Elongator complex protein 6 (ELP6) is a subunit of the human Elongator complex, which modifies transfer RNA. The site considered here combines a helix bearing acidic and polar side chains, strands that mix aliphatic residues with arginines, and neighbouring charged loops.

The target sequence is: MFVELNNLLNTTPDRAEQGKLTLLCDAKTDGSFLVHHFLSFYLKANCKVCFVALIQSFSHYSIVGQKLGVSLTMARERGQLVFLEGLKSAVDVVFQAQKEPHPLQFLREANAGNLKPLFEFVREALKPVDSGEARWTYPVLLVDDLSVLLSLGMGAVAVLDFIHYCRATVCWELKGNMVVLVHDSGDAEDEENDILLNGLSHQSHLILRAEGLATGFCRDVHGQLRILWRRPSQPAVHRDQSFTYQYKIQDKSVSFFAKGMSPAVL

The starting binder is a 124-residue nanobody: QVQLVESGGGLVQAGGSLRLSCAASGRTFSRYAMAWFRRAPGKEREFVAAISRSGGSTFYTDSVKGRFTISRDHAKNTVSLQMNSLRPEDTAVYYCAASPSGFYLVEPDEYDYWGQGTRVTVSA

Computed backbone of the complex, before any changes:
């Protein structure tokens, strides 16, 4: 996890709020460092983690996790991490001779728009243990990323319904947390992307938006992070709080600068 | 890089209707989320309504929900605010705003481009 990001969010693994959805978004840049931050953060918080990885491999996250001080292999072996590897599972689902139920069965095209099996996988992965022992602090769902579902032909409404069911189970019933990544295409004709982004923003407690800067003019700055604290249950007279920082990604850390503290070179 | 010009303001009796329009100049109109803000005398600007880049999502402050409707027309490069069942407390200067970030948010600092405003007066 990135200590400087924890400082900006005024949180640590032992003090994190529960029952919340965090939206991660990127535009013209790679915001995946935010996914790695929250994965390591919740593993260090001793949370039960269900991670739906729709593009990248387990090995990819394991390599980065080790740089951030977590062993994903050990977390999975001890039952703390449930990892759904979308690329590997997609091969198994597509070439399956029998049409058995699968969390990713929408990949068979005939089930496009049906995310209920994926929801049931999440629910099963995060359900309380029968032993009565509190082994994990609380459940957490991470999804990297929901834009893949749109690229595979799911509608934004189907994805929003999936997130609503997950939020009802993970956040409301189980008092856990959710973190989801969505790429902003920046294309107004991409209506499904626009509907998904805005629909999720209304359900979110916290929005982190990584934005790209002009290439070749910002050598010491890799992007801009907007931090928006939303309070959906508060009256409209109360304003959402928004903060903007420039950032630089390093091998094991991310540095943040207040807006105007680091020059943007034109 | 976009210029916004509001029109349609004026004097109207309570319970009446008024339609505001915001004309955008420039070929990047479709890349912006659009919003209406208002400023009553002696108050700060407050959020009224927003519409997504595609027009597929809208959001309203509670005090106007059910009475105001935001819409956009990509062919005409316009955003409109239909205001029904107007009340004296709706009296304000109304501003059109554009955000390149793709989110529509309630905070004025999320909007980079602003019109000069159009006055709406609702008489008792």
């Amino acid at each position: 996890m990135f200590v400087e990001l924890n400082n900006l969010l005024n949180t640590t693994p032992d003090r994190a709020e529960q029952g919340k959805l965090t939206l991660l978004c990127d535009a013209k840049t790679d915001g995946s460092f935010l996914v790695h931050h929250f994965l390591s953060f919740y593993l260090k918080a001793n949370c039960k983690v269900c991670f739906v990885a729709l593009i990248q491999s387990f090995s990819h996250y394991s390599i980065v996790g080790q740089k951030l001080g977590v062993s994903l292999t050990m977390a999975r072996e001890r039952g703390q991490l449930v990892f759904l590897e979308g690329l590997k599972s997609a091969v198994d689902v597509v070439f399956q001779a029998q049409k058995e139920p699968h969390p990713l069965q929408f990949l068979r095209e005939a089930n496009a728009g049906n995310l209920k099996p994926l929801f049931e996988f999440v629910r099963e992965a995060l359900k309380p243990v029968d032993s009565g022992e509190a082994r994990w602090t609380y459940p957490v769902l991470l999804v990297d990323d929901l834009s893949v579902l749109l690229s595979l032909g799911m509608g934004a409404v189907a994805v929003l319904d999936f997130i609503h069911y997950c939020r009802a189970t993970v956040c409301w019933e189980l008092k856990g947390n959710m973190v989801v990544l969505v790429h902003d295409s920046g294309d107004a004709e991409d209506e499904e992307n626009d509907i998904l982004l805005n629909g999720l923003s209304h359900q979110s407690h916290l929005i982190l938006r990584a934005e790209g800067l002009a290439t070749g003019f910002c050598r010491d700055v890799h992007g801009q992070l907007r931090i928006l604290w939303r309070r959906p249950s508060q009256p409209a007279v109360h304003r959402d709080q928004s903060f903007t920082y420039q950032y630089k990604i390093q091998d094991k850390s991310v540095s943040f600068f207040a807006k105007g503290m680091s020059p943007a070179v034109l | 890089q976009v210029q916004l010009v509001e029109s349609g303001g004026g004097l109207v009796q309570a319970g009446g209707s008024l339609r505001l329009s915001c004309a955008a100049s420039g070929r990047t109109f479709s890349r912006y989320a659009m919003a209406w803000f208002r400023r009553a005398p002696g108050k700060e600007r407050e959020f009224v309504a927003a519409i997504s880049r595609s027009g597929g999502s809208t959001f309203y402050t509670d005090s106007v929900k059910g009475r105001f409707t935001i819409s956009r027309d990509h062919a005409k490069n316009t955003v409109s605010l239909q205001m029904n069942s107007l009340r004296p407390e709706d009296t304000a200067v109304y501003y059109c705003a554009a955000s390149p970030s793709g989110f529509y948010l309630v905070e004025p600092d999320e909007y980079d481009y602003w019109g000069q405003g159009t006055r709406v007066t609702v008489s008792a």

Residues are numbered sequentially along each chain, not by an antibody convention. All structures, and all gains, losses and ties in binding, are computed rather than measured. Each trial mutates the baseline, the best design so far.

Trial 1 puts tyrosine in place of Ser57 in the binder's CDR2, likely leaving it on par with the weak baseline. Neither version settles into a reliable pose, so there are no contacts to interpret.

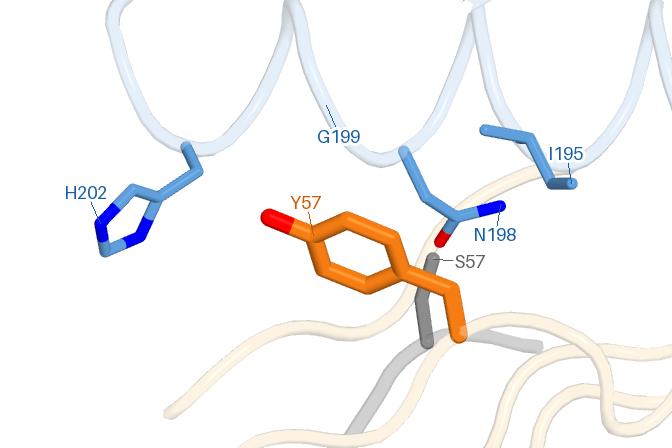
Tyrosine (orange) in place of Ser57 (gray), with target Ile195, Asn198, Gly199 and His202 (blue). Throughout, dashed lines are the polar contacts of just the one model drawn; the text goes by what most predictions agree on, which may be fewer bonds.

Trial 2 assesses phenylalanine in place of Arg27 in CDR1 and aspartate in place of Glu110 in CDR3, and predicted binding is as poor as the baseline's. The pose remains unresolved, and the starting sequence stays.

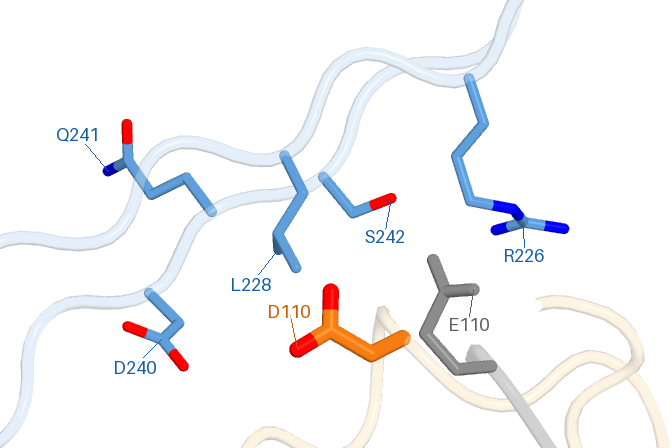
Aspartate in place of Glu110, with target Arg226, Leu228 and Ser242.

With threonine in place of Pro100 and serine in place of Glu107 in trial 3, binding is expected to increase. A defined pose appears, in which both CDR3 residues meet the target: Thr100 hydrogen-bonds to Arg226, and Ser107 rests against Asp240. Replacing proline frees the backbone and adds a hydroxyl, either of which may help seat the loop, but the mutations are not tested separately. Both enter the baseline.

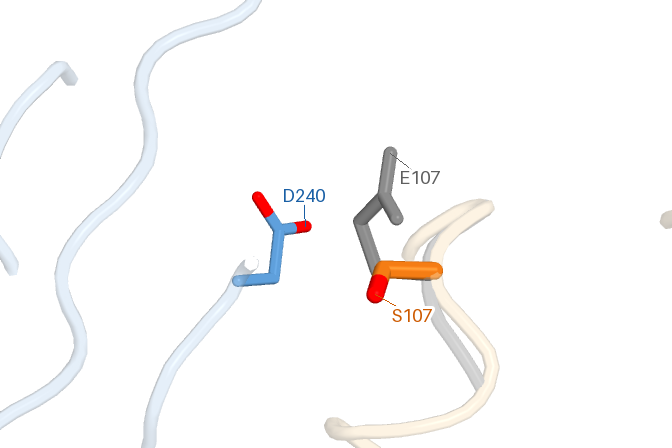
Serine in place of Glu107 near target Asp240, with the old binder laid onto the new pose.

In trial 4, with asparagine in place of Arg53 and arginine in place of both Gly56 and Gly102, modelled binding is worse. In the baseline, CDR2's Arg53 forms salt bridges with target Asp184 and Asp194, while the two glycines graze the target helix. The variant has no dependable pose and is dropped. Lost charge pairing and crowding against the helix are both plausible causes.

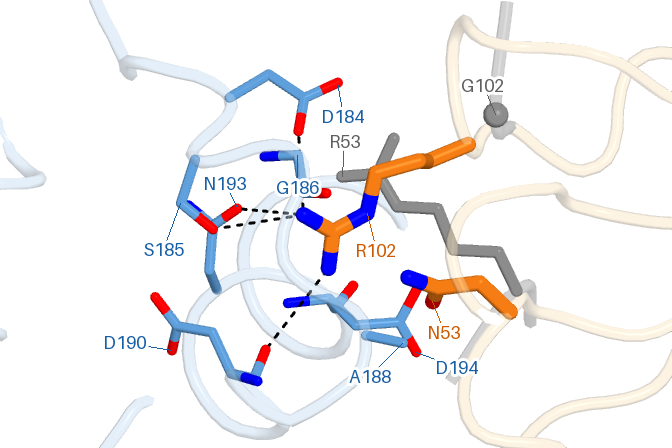
Arginine in place of Gly102 and asparagine in place of Arg53, with target Asp184 and Asp194.

Trial 5 introduces tyrosine in place of Ser57, aspartate in place of Ser99 and glutamate in place of Ser107, which together are predicted to raise affinity. Whereas Ser57 only brushes target Ile195, the tyrosine lies against Asn198 and Gly199, where glycine's lack of a side chain leaves room for a ring. Binder Asp99 brings a complementary charge into light contact with target Arg226, and binder Tyr104 exchanges its backbone hydrogen bond to target His202 for a side-chain one.

The gain comes despite the restored Glu107 lying near the like charge of target Asp240, and despite reduced CDR3 packing against target Leu228 and Arg230. All three mutations are kept. Since tyrosine alone achieves nothing in trial 1, any benefit from it probably depends on the accompanying CDR3 sequence.

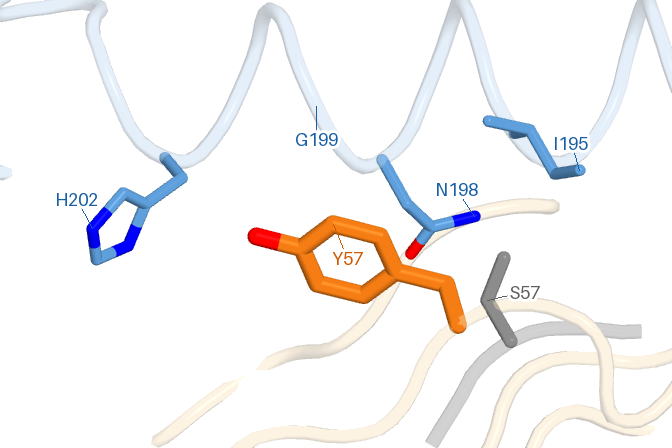
Tyrosine in place of Ser57, with target Ile195, Asn198 and Gly199.

The binder of trial 6, with isoleucine in place of Tyr57, is predicted to fall far below the baseline. The ring that covered target Asn198 and Gly199 is gone, and no reliable pose remains. This single mutation suggests that hydrophobicity is insufficient here: a branched side chain cannot supply a flat aromatic face. Tyr57 stays.

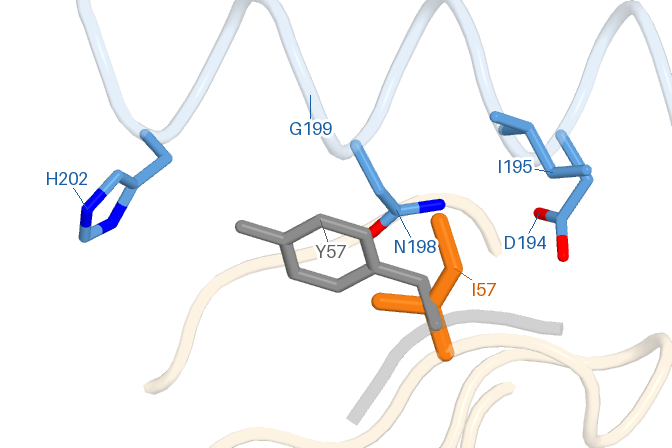
Isoleucine in place of Tyr57, with target Asn198, Gly199 and His202.

Trial 7 combines threonine in place of Ser52, serine in place of Tyr57 and isoleucine in place of Leu105, likely giving a far poorer binder. In the baseline, CDR2's Ser52 hydrogen-bonds to target Asp194, and CDR3's Leu105 skims Arg226 and Leu228. The variant cannot be placed with confidence and is discarded. Losing Tyr57 could suffice to explain this, so the other mutations cannot be judged.

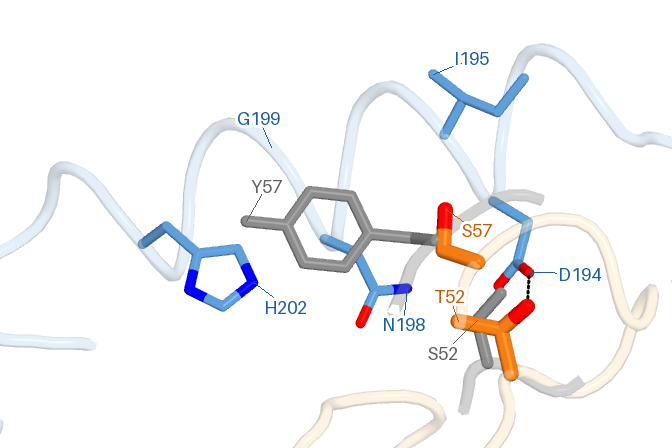
Threonine in place of Ser52 and serine in place of Tyr57, with target Asp194, Asn198 and Gly199.

Trial 8 assesses valine in place of Ala33, tryptophan in place of Phe103, methionine in place of Leu105 and serine in place of Glu107, and computed binding is stronger. CDR3's Phe103 sits between helix and strands, against target Asn198, Ser201, Ile207 and Arg209. The larger indole keeps these partners and also reaches Cys25 and Leu228. Ser107 removes the like charge beside target Asp240, Met105 makes only glancing contact, and Val33 in CDR1 has no steady target partner. Fuller packing and reduced repulsion may both contribute, and all four mutations carry forward.

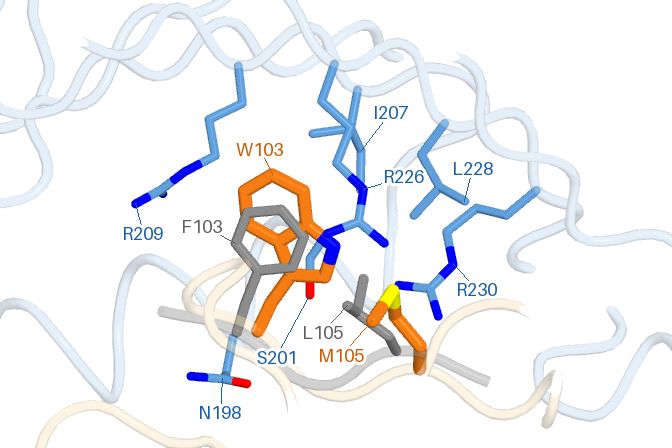
Tryptophan in place of Phe103 and methionine in place of Leu105, with target Ile207, Arg209, Leu228 and Arg230.

With arginine in place of Val106 in trial 9, binding is expected to decrease slightly. This CDR3 valine scarcely reaches target Arg230 and Asp240. Arginine gains a salt bridge to Asp240 and a hydrogen bond to His238, but brings its positive charge close to Arg230. Repulsion and the cost of ordering a long side chain may outweigh the added contacts. Valine is retained.

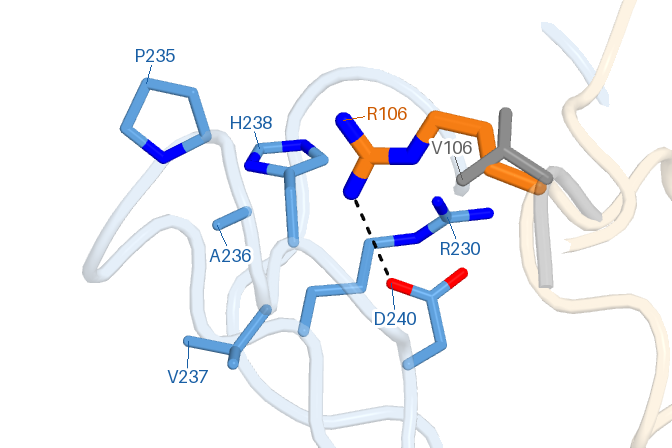
Arginine in place of Val106, with target Arg230, His238 and Asp240.

In trial 10, with arginine in place of Ser30 and tyrosine in place of Trp103, modelled binding is better than the baseline's. Position 30 in CDR1 just grazes target Ala188 either way. Tyr103 gives up target Cys25, gains Leu197 and keeps the indole's other partners. A phenol may suit this partly polar, partly aliphatic pocket, although its effect is not isolated. Both mutations are adopted.

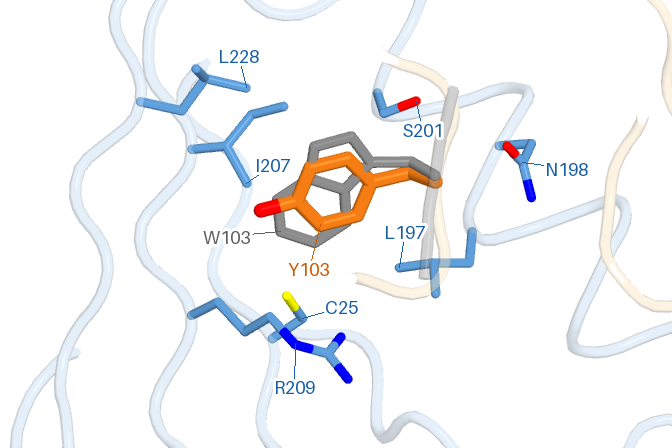
Tyrosine in place of Trp103, with target Cys25, Leu197, Ser201 and Ile207.

Trial 11 introduces serine in place of Arg31, phenylalanine in place of Tyr103 and glutamate in place of Ser107, leaving predicted affinity about the same. Position 31 in CDR1 makes no steady contact in either design. Phe103 loses target Leu197, while Glu107 adds packing and a hydrogen bond to the backbone of target Asp240. Loss and gain may cancel, and the baseline stands.

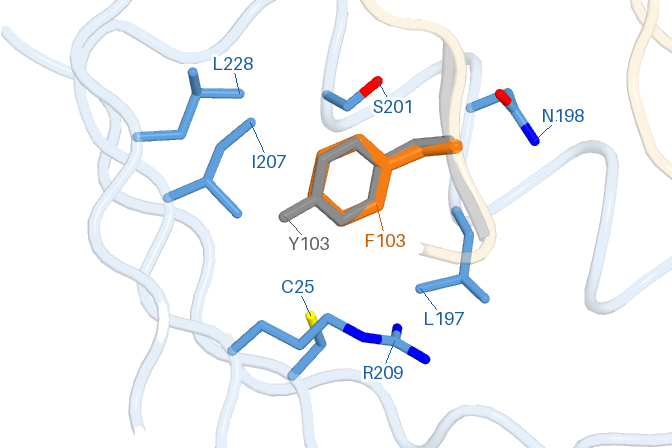
Phenylalanine in place of Tyr103, with target Leu197, Ser201 and Ile207.

The binder of trial 12, with serine in place of Arg30, leucine in place of Met105 and glutamate in place of Ser107, is predicted to outbind the baseline. Position 30 remains peripheral, and leucine touches target Leu228 more lightly than methionine does. Whereas Ser107 simply rests on target Arg239, glutamate forms a salt bridge with it and hydrogen-bonds to the Asp240 backbone. These polar contacts, now alongside Tyr103, offer a plausible explanation. All three reversions are kept.

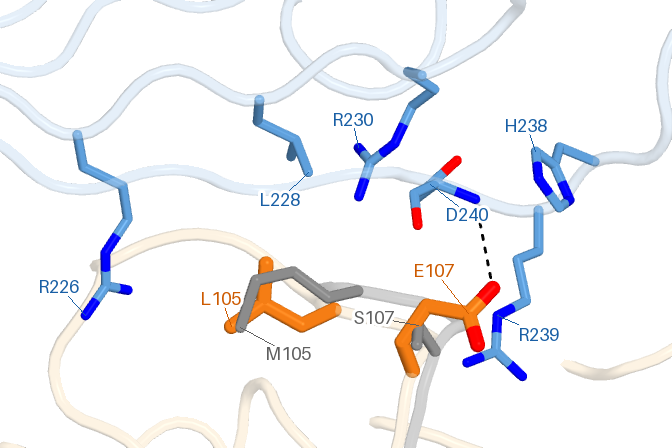
Leucine in place of Met105 and glutamate in place of Ser107, with target Leu228, Arg239 and Asp240.

Trial 13 puts threonine in place of Ser52 and glutamine in place of Glu107, likely making a far poorer binder. Thr52 preserves the hydrogen bond to target Asp194 and gains contact with Asn198, which binder Tyr103 loses. Neutral Gln107 forfeits the salt bridge to target Arg239 and bonds to the Val237 backbone instead. Crowding at the helix or the missing charge could be responsible, and neither mutation is kept.

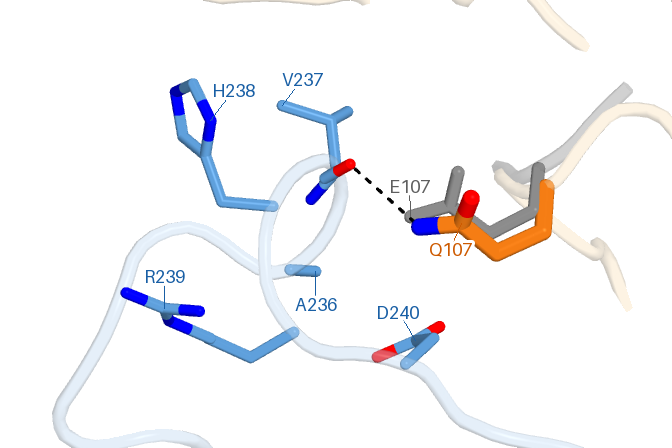
Glutamine in place of Glu107, with target Val237, Arg239 and Asp240.

Trial 14 assesses alanine in place of Val33, threonine in place of Tyr57 and phenylalanine in place of Tyr103, and computed binding is far weaker. Both baseline tyrosines lie against target Asn198, and the variant finds no reliable pose. The result fits the earlier losses of Tyr57, though the other mutations may contribute. The baseline is unchanged.

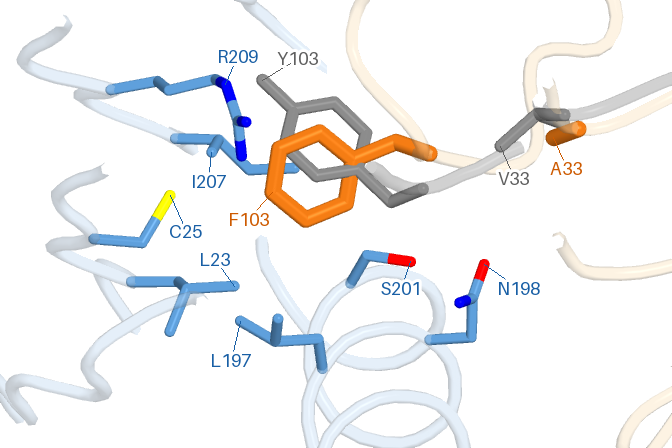
Phenylalanine in place of Tyr103 and alanine in place of Val33, with target Leu197, Asn198 and Ile207.

The best design overall is that of trial 12, with a confidently modelled interface and far better predicted binding than the start. It retains the new residues Val33, Tyr57, Asp99, Thr100 and Tyr103: QVQLVESGGGLVQAGGSLRLSCAASGRTFSRYVMAWFRRAPGKEREFVAAISRSGGYTFYTDSVKGRFTISRDHAKNTVSLQMNSLRPEDTAVYYCAADTSGYYLVEPDEYDYWGQGTRVTVSA

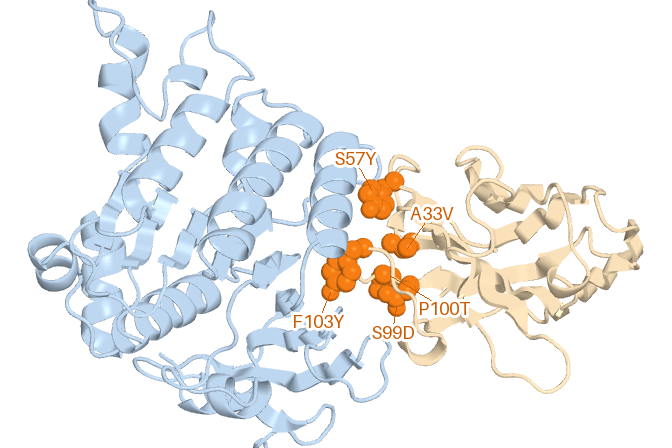
The final complex, with the target pale blue, the binder pale orange and side chains that differ from the start as orange spheres.

Against ELP6, the predictions favor aromatic rings along the helix, flanked by complementary charges. The clearest case is binder Tyr57 over target Asn198 and Gly199. Position 103 suits another ring, apparently best a tyrosine, between helix and strands, while binder Phe59 and Tyr104 meet target His202. In the final model, binder Ser52, Arg53 and Ser54 converge on target Asp194, and binder Asp99 and Glu107 pair with target Arg226 and Arg239, respectively. Every improved design also carries Thr100.

The predictions disfavor small or branched replacements for Tyr57 and, mildly, arginine at 106. On the weaker evidence of combined mutations, they also argue against removing Arg53, putting arginines at Gly56 and Gly102, or pairing threonine at 52 with glutamine at 107.